# Swapping residues in a minibinder against mouse Reg3-gamma

The starting design was a 94-residue minibinder modelled against the C-type lectin domain of mouse regenerating islet-derived protein 3-gamma (Reg3-gamma). All structures and outcomes here were computed rather than measured, and real binding may differ.

Target sequence: YGSYCYALFSVSKNWYDADMACQKRPSGHLVSVLSGAEASFLSSMIKSSGNSGQYVWIGLHDPTLGYEPNRGGWEWSNADVMNYINWETNPSSSSGNHCGTLSRASGFLKWRENYCNLELPYVCK

Starting binder: GQVRDFLASYRRVRDAARRTGRPQTLEFEFRVAGITELRMIYYVIQWALRRLAALGTGITVRGRIRFASGEIREFAADNPRDFLRDLRQYLLDN

Backbone model:
Amino acid sequence: YGSYCYALFSVSKNWYDADMACQKRPSGHLVSVLSGAEASFLSSMIKSSGNSGQYVWIGLHDPTLGYEPNRGGWEWSNADVMNYINWETNPSSSSGNHCGTLSRASGFLKWRENYCNLELPYVCK
Amino acid sequence: GQVRDFLASYRRVRDAARRTGRPQTLEFEFRVAGITELRMIYYVIQWALRRLAALGTGITVRGRIRFASGEIREFAADNPRDFLRDLRQYLLDN
């Protein structure tokens, strides 16, 4: 979207290892989702990949582990400004799920919190 | 827990820098099982240090990482950006 920098990786990694793997690319991080148009592009890319998994990692996480109130710890790993919000279900401060995915249940359009140690495929930007 | 304690230290340094405008020092220690846990901890350090860097006040950063193996790694820098660069490079190399 807007460039040819997006890449989906089928090899499953936990969120931290996935973002580190993306960082081996020039200016790479797990993908940020900054608009509905970008969300639609990512959804189409993931659907066309033949991936059968339920979730795909994106750069969304709360490194404060819920200690910041009102979801204030959630950010993009690449530091992009979070003006676009698209949670499938709002994250719970007490869930223990501090990383974000695109869910197959939403057609890979909406965000769902997940346990950061899950090994999932991921998208770099 | 360690993250709560680290965030409390971050807040004290942030507030002191805002109140006084004078140079501050952030010191912390993390005990980690191994490199995988350090990769996780790196992101909370990054969150805090990015916010300290935005203040424009001089912040010296000193961090000690104590591995379950008994190994100790120390990182220190005159500013948050250099600290993050050094820690990130260590993680990419290991």
């Amino acid at each position: 979207y807007g460039s040819y920098c997006y890449a989906l990786f089928s090899v499953s990694k936990n969120w931290y290892d996935a973002d580190m793997a993306c960082q081996k690319r020039p200016s790479g991080h797990l993908v940020s989702v900054l608009s509905g148009a970008e969300a639609s592009f990512l959804s189409s890319m993931i659907k066309s990949s033949g991936n059968s998994g339920q979730y795909v990692w994106i750069g969304l996480h709360d490194p404060t582990l819920g200690y910041e109130p009102n979801r204030g710890g959630w950010e993009w790993s690449n530091a992009d400004v979070m003006n676009y919000i698209n949670w499938e279900t709002n994250p719970s401060s007490s869930s223990g799920n501090h990383c974000g995915t695109l869910s197959r249940a939403s057609g890979f359009l909406k965000w769902r919190e997940n346990y950061c140690n899950l090994e999932l495929p991921y998208v770099c930007k | 827990g360690q993250v709560r304690d680290f965030l409390a230290s971050y807040r004290r340094v942030r507030d002191a820098a805002r109140r006084t405008g004078r140079p501050q020092t952030l010191e912390f220690e993390f005990r980690v099982a191994g490199i995988t846990e350090l990769r996780m901890i790196y992101y909370v350090i990054q969150w805090a240090l990015r916010r300290l860097a935005a203040l424009g006040t001089g912040i010296t950063v000193r961090g000690r990482i104590r591995f379950a193996s008994g190994e100790i790694r120390e990182f220190a820098a005159d500013n948050p950006r250099d600290f993050l660069r050094d820690l990130r490079q260590y993680l990419l190399d290991n």

The binder's second helix supplied most of the interface, running from target Y16 and M20 across to the loop residues P63, T64 and E75. Helix 1 lay against the target loop carrying Y67 and E68, while helix 3 reached target M20 and Q23.

## Round 1: V3L/M40R/Y43N

Binder V3 touched target L65 and Y67, and binder M40 touched target Y16. Binder Y43 sat among target W15, Y16, D19, M20 and H61, hydrogen bonding to D19 and Q23.

With these swaps made, the starting design was still predicted to be the better binder. The variant could not be placed reliably. Asparagine may have been too small for the tyrosine's site, though the other swaps could have contributed.

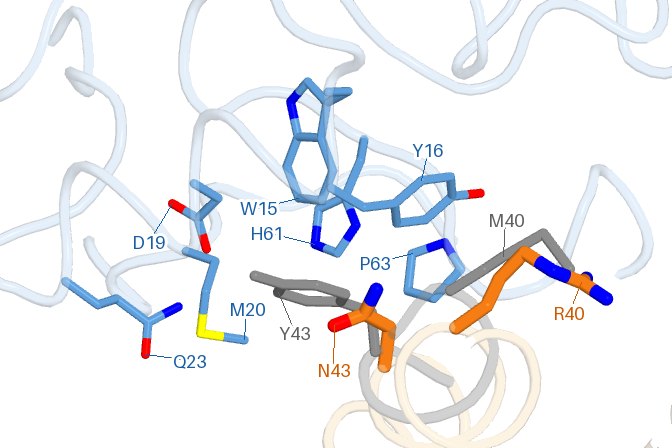
Y43N and M40R near target Y16, D19 and Q23, with old side chains gray, new ones orange and target residues blue. The close-ups each come from a single predicted structure, whose polar contacts are dashed; the discussion ignores those that don't recur across predictions.

## Round 2: Y42W/Y43R/V44L

On either side of the binder's Y43, Y42 rested on target M20 and V44 on target P63.

For this variant, predicted binding deteriorated sharply. No trustworthy bound arrangement emerged, so crowding from three larger or longer neighbours is only a guess.

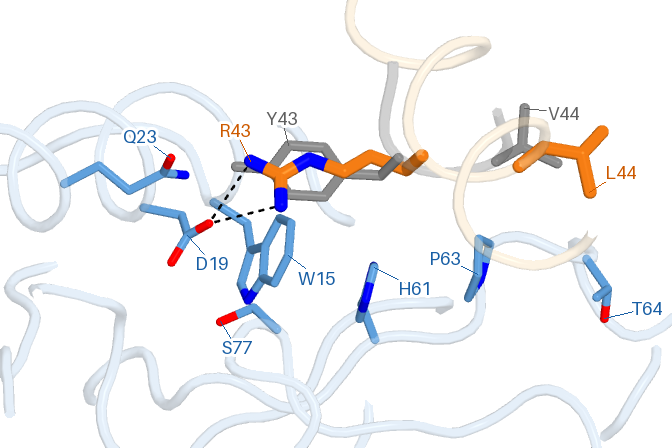
Y43R and V44L near target W15, D19, H61 and P63.

## Round 3: I35R

Binder I35, in helix 2, had no lasting contact with the target.

Computed affinity after I35R came out higher, and the variant became the current lead. The arginine made no stable contact either, although binder R39 now leaned on target Y16. Extra positive charge near target D17 may have helped, but the contacts do not establish that.

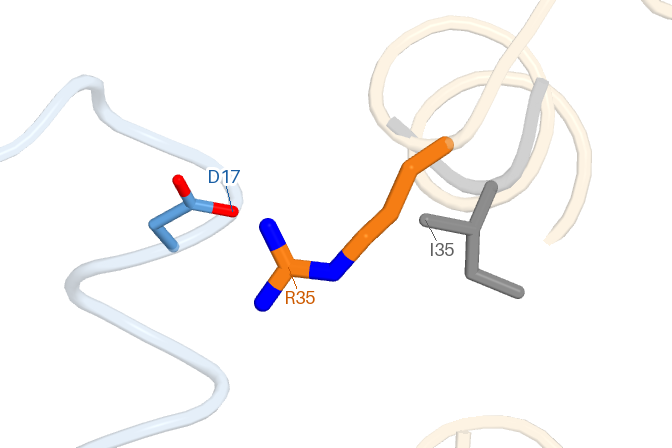
I35R with target D17.

## Round 4: L92F

Binder L92, in helix 3, only grazed target M20 and K24.

With L92F in place, the design was expected to bind about as well, and the swap was not kept. The ring settled against target M20 and Q23, but extra packing there apparently added little.

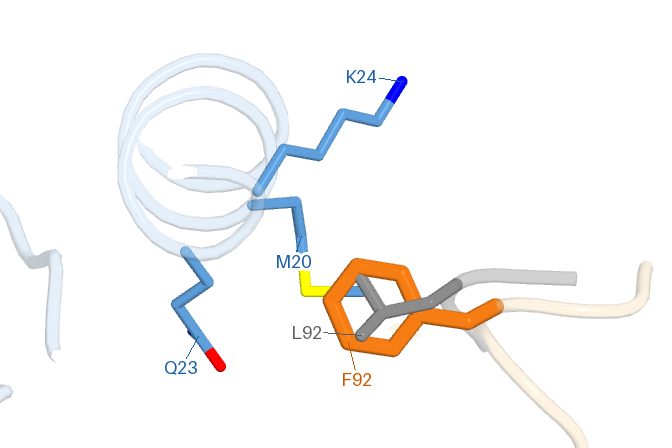
L92F beside target M20, Q23 and K24.

## Round 5: R39S/Y43M/R51Q

Binder R39 lay on target Y16 and M20 and formed a salt bridge with D17. Binder Y43 occupied its site by target D19, and binder R51 paired with target E75.

Predicted affinity was badly compromised, and the variant had no dependable placement. Removing two positive charges along with the tyrosine plausibly took away too much of the helix's grip.

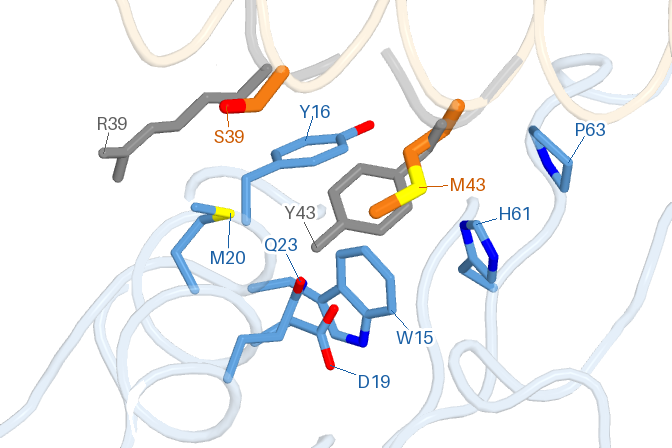
Y43M and R39S near target Y16, D19 and M20.

## Round 6: G1S/R4L/R39Y

Binder G1 made no consistent contact, R4 lay against target Y67, and binder R39 engaged target Y16, D17 and M20.

Once these swaps went in, the current lead was outperformed in the prediction, so all three were carried forward. Binder S1 hydrogen bonded to target Y67, and L4 kept the packing on that ring. Binder Y39 gave up the salt bridge but still covered target Y16 and M20. An aromatic ring may suit that largely nonpolar patch, though the gain cannot be assigned to one swap.

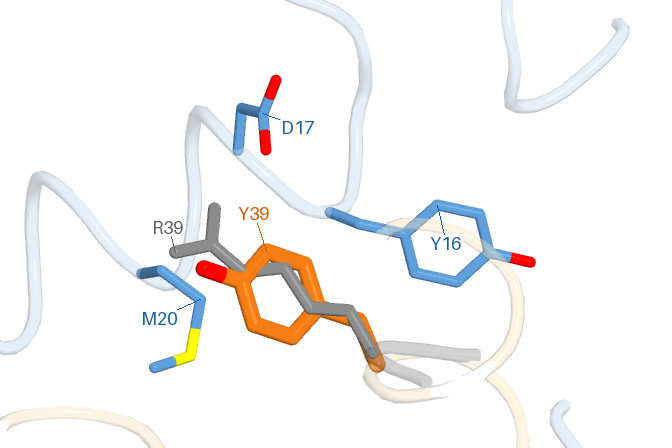
R39Y beside target Y16, D17 and M20.

## Round 7: V44A/R88Q/N94Q

Binder V44 touched target P63. Binder R88 lay against target Q23, hydrogen bonding to its side chain and backbone, while the binder's terminal N94 had no regular partner.

For this variant, modelled binding improved, making it the current lead. Binder A44 only brushed target P63, Q88 kept a hydrogen bond to target Q23, and the binder's Q94 stayed free. Binder V3 also lost contact with target Y67. These sparser contacts do not explain the gain.

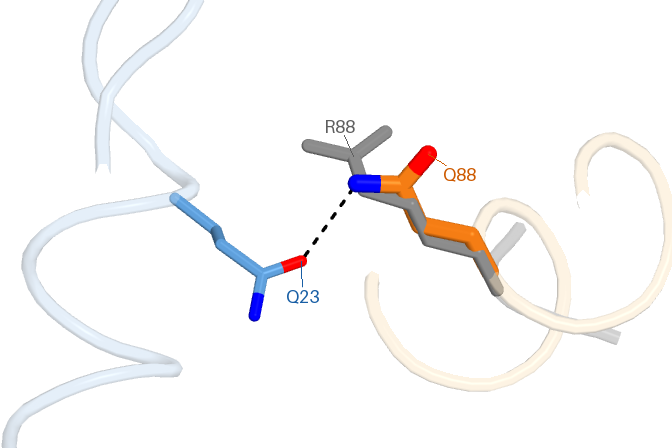
R88Q beside target Q23.

## Round 8: L4Y/Y39L/R50M

Binder L4 touched target Y67, and binder Y39 covered target Y16 and M20. Binder R50 formed a salt bridge with target E75, hydrogen bonded to the S77 backbone and rested on A79.

Predicted affinity after these swaps turned out lower. Binder Y4 and L39 kept the same partners, but M50 held none, and binder L92 slipped off target Q23. Methionine cannot reproduce arginine's polar interactions, which makes R50M the likeliest cause.

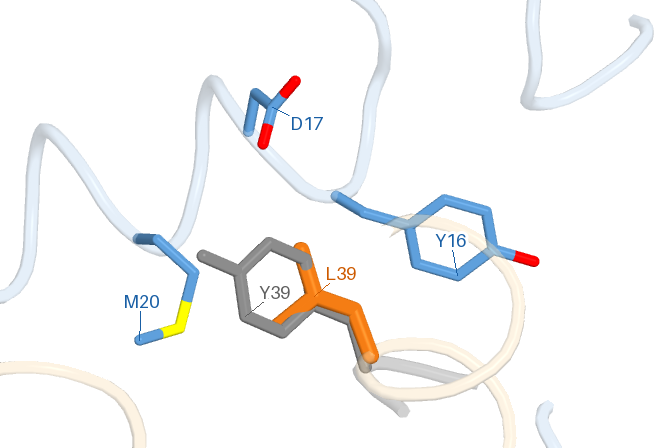
Y39L beside target Y16, D17 and M20.

## Round 9: Y39I/Y43V/W47R

The binder's Y39 and Y43 both lay against target Y16. Binder W47 spread across target P63, T64, E68, G73 and E75, hydrogen bonding to the G73 backbone.

With all three rings replaced, the design was expected to bind far worse. Binder I39 kept its packing, but V43 reached only target Y16, and R47 only paired with target E75. The binder's S1 and V3 lost their contacts too. New contacts from binder T36 to target D17 and binder L92 to target K24 apparently could not replace so much aromatic surface.

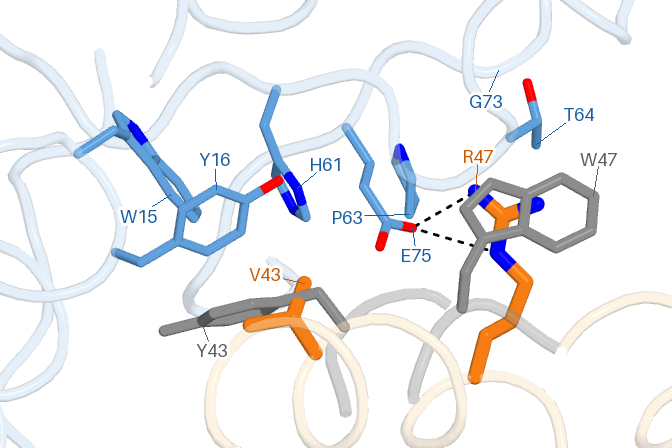
Y43V and W47R near target Y16, P63, G73 and E75.

## Round 10: I41F

Binder I41 belonged to helix 2 but did not engage the target.

Predicted affinity was essentially unaltered, and the current lead stayed. The phenylalanine found no target partner either, which probably explains the tolerance.

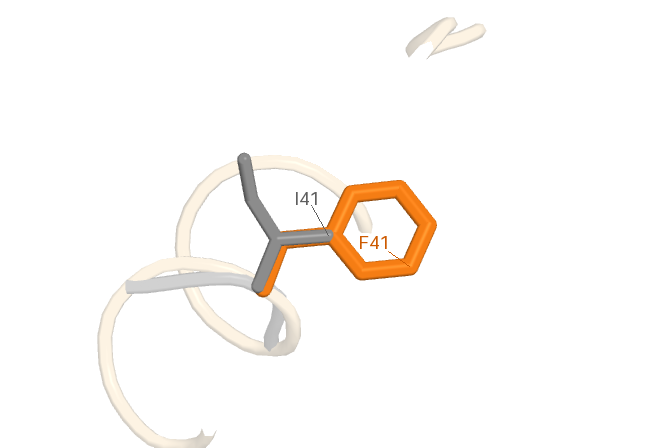
I41F, with no target residue close enough to draw.

## Round 11: R11E/Y39M

Binder R11, in helix 1, formed a salt bridge with target E68, while binder Y39 covered target Y16 and M20.

Against this pair of swaps, the current lead was predicted to be much the better binder. Binder M39 preserved the packing. Binder E11 touched and hydrogen bonded to target Y67 but sat near the negative E68, suggesting repulsion. The hydrogen bonds from binder S1 and W47 disappeared, as did V3's contact with target T64.

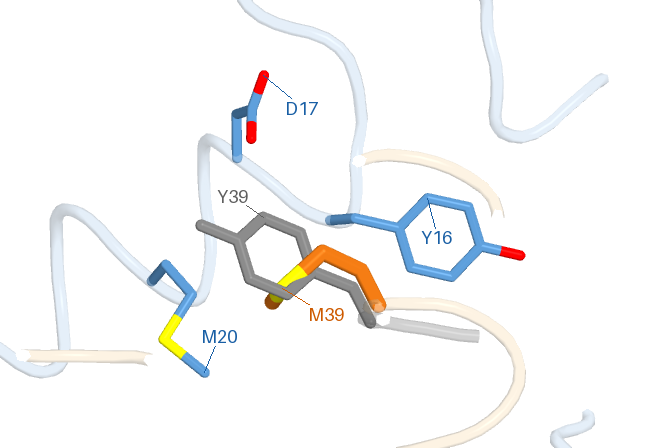
Y39M beside target Y16, D17 and M20.

## Round 12: A44V/R50K

Binder A44 skimmed target P63, and binder R50 held target E75, S77 and A79.

For this variant, computed binding deteriorated greatly. Binder V44 regained its packing on target P63 and V3 returned to target Y67, while binder L92 left target Q23. The lysine kept only the salt bridge to target E75. Arginine's broader hydrogen bonding group may matter beyond its charge, although restoring valine could also have had a cost.

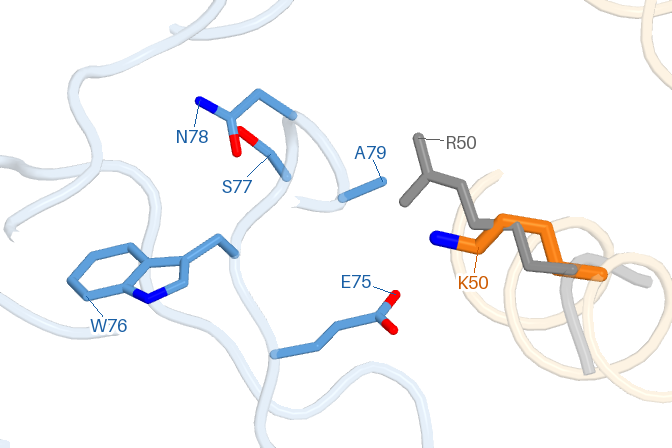
R50K near target E75, S77 and A79.

## Round 13: M40P/Y43F/L92F

Binder M40 touched target Y16, binder Y43 hydrogen bonded to target D19 and Q23, and binder L92 rested on that same Q23.

Modelled affinity after these swaps came out far lower, with no reliable bound structure. Proline may have disrupted helix 2, and phenylalanine lacks the tyrosine's hydroxyl. L92F alone had made little difference in an earlier lead, so the other two are stronger suspects.

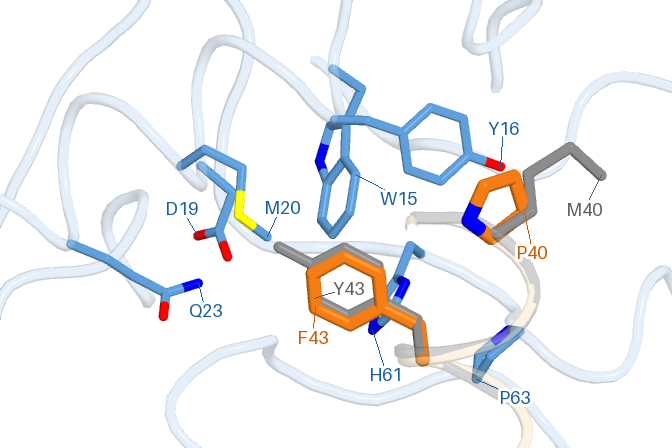
Y43F and M40P near target Y16, D19 and Q23.

## Round 14: R11D

Binder R11 was paired with target E68.

With R11D in place, the design was expected to bind worse. The aspartate found no stable partner, and binder V3 lost target T64. This single swap showed that the position mattered in its own right, most likely through the salt bridge.

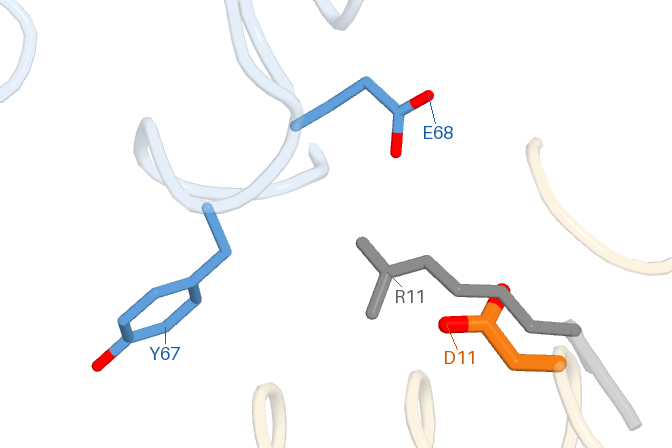
R11D near target Y67 and E68.

## Round 15: S1N/Y39N/R51H

Binder S1 hydrogen bonded to target Y67, binder Y39 covered target Y16 and M20, and binder R51 paired with target E75.

Predicted affinity was severely compromised. Both asparagines kept the old partners, and N39 added a hydrogen bond to target D17, but binder H51 disengaged. Binder T36 also left target Y16, and binder W47 lost its backbone hydrogen bond. The missing salt bridge and the smaller side chain at 39 probably outweighed the new bond.

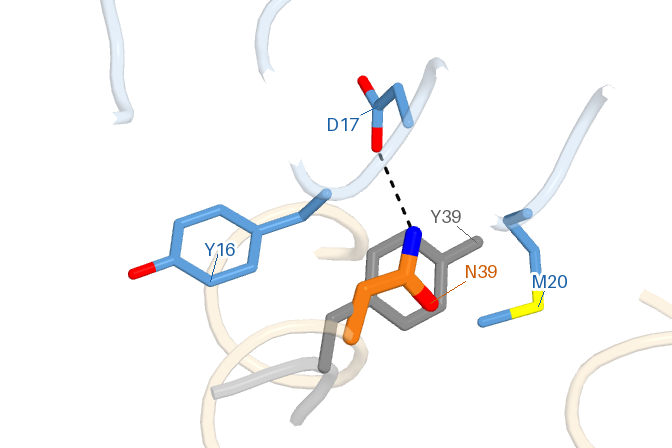
Y39N beside target Y16, D17 and M20.

## Round 16: Y43S/R51F/L91V

Binder Y43 sat among target W15, Y16, D19 and H61, binder R51 paired with target E75, and binder L91 touched target M20.

Set against this variant, the current lead remained far ahead in predicted binding. Binder S43 and V91 scarcely reached the target, F51 had no lasting contact, and W47 and R50 lost their hydrogen bonds to the target backbone. Lost bulk and charge together probably loosened the interface.

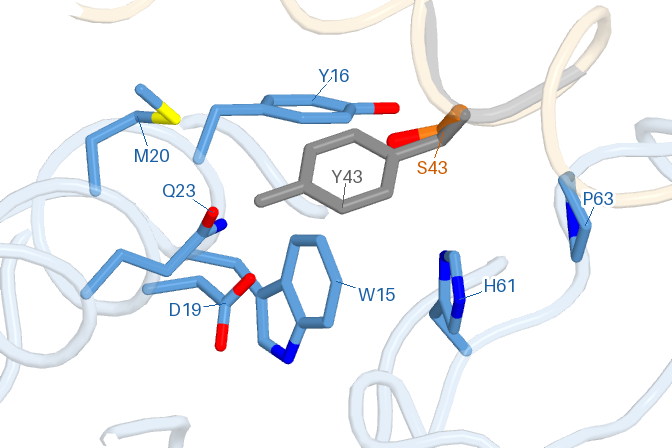
Y43S near target Y16, D19, H61 and P63.

## Round 17: S9T/R66H

Neither binder S9, in helix 1, nor binder R66, in strand 2, was in regular contact with the target.

For this variant, predicted binding improved, and it became the current lead. Neither new residue engaged the target, so the contacts offer no explanation. An effect on the binder's own fold is possible.

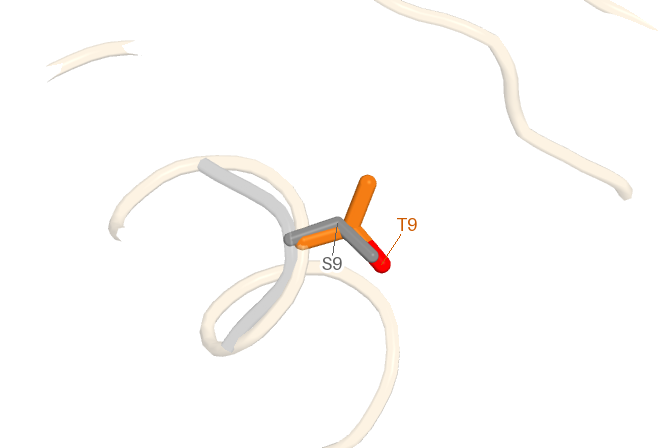
S9T, with no target residue near enough to show.

## Round 18: R11D/Y43F/R50N

Binder R11 paired with target E68, binder Y43 hydrogen bonded to target D19 and Q23, and binder R50 held target E75, S77 and A79.

Computed affinity after these swaps was far lower. Binder F43 kept most of the packing but neither hydrogen bond, and N50 lost contact. Binder D11 touched and hydrogen bonded to target Y67, close to the like-charged E68. Binder S1 and W47 lost their hydrogen bonds and V3 left target T64, though binder Y39 gained target D17. The polar losses probably added up.

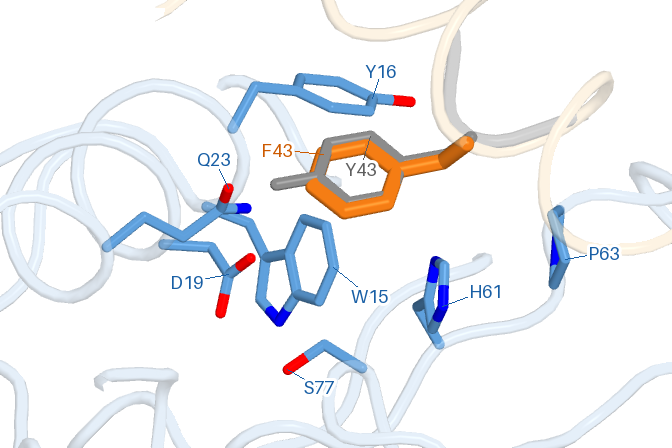
Y43F near target W15, D19, Q23 and H61.

## The final design and what this target wants

The best design came from round 17 and carried G1S/R4L/S9T/I35R/R39Y/V44A/R66H/R88Q/N94Q. It was predicted to bind far better than the start, with a confidently modelled interface.

Final binder: SQVLDFLATYRRVRDAARRTGRPQTLEFEFRVAGRTELYMIYYAIQWALRRLAALGTGITVRGRIHFASGEIREFAADNPRDFLRDLQQYLLDQ

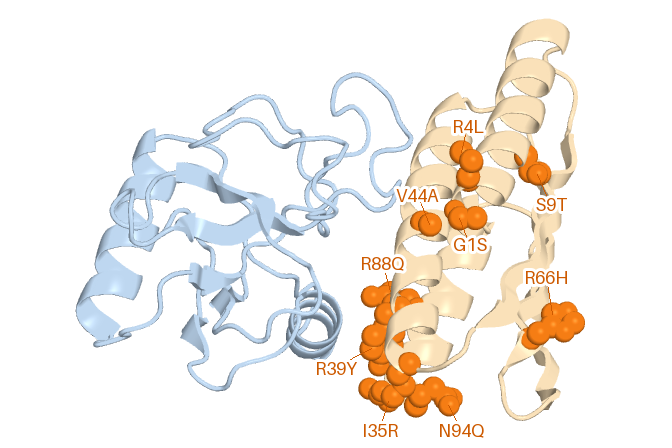
The whole final complex, with the target pale blue, the binder pale orange and side chains that differ from the start as orange spheres.

The predictions favor an aromatic face on binder helix 2. Y43 supplies a ring against target W15, Y16 and H61 and a hydroxyl for D19 and Q23. Binder W47 spans the target loops from P63 to E75, and binder Y39 covers target Y16 and M20, supported by the binder's M40, Y42 and L91. Every replacement of these three aromatics (Y39, Y43 and W47) fared worse, though always alongside other swaps.

They also favor arginines facing the target's acidic loop residues: binder R11 for target E68, and binder R50 and R51 for target E75. At the edges, the favored combinations put binder S1 and L4 against target Y67, a small alanine at binder 44, and a hydrogen bonding glutamine at binder 88.

On this evidence, avoid an acid at binder 11, and be wary of removing the ring or hydroxyl at 43, replacing arginine at 50 or 51, or putting proline in helix 2. Added contact alone did not ensure better predicted binding, and some gains came from positions with no direct hold on the target.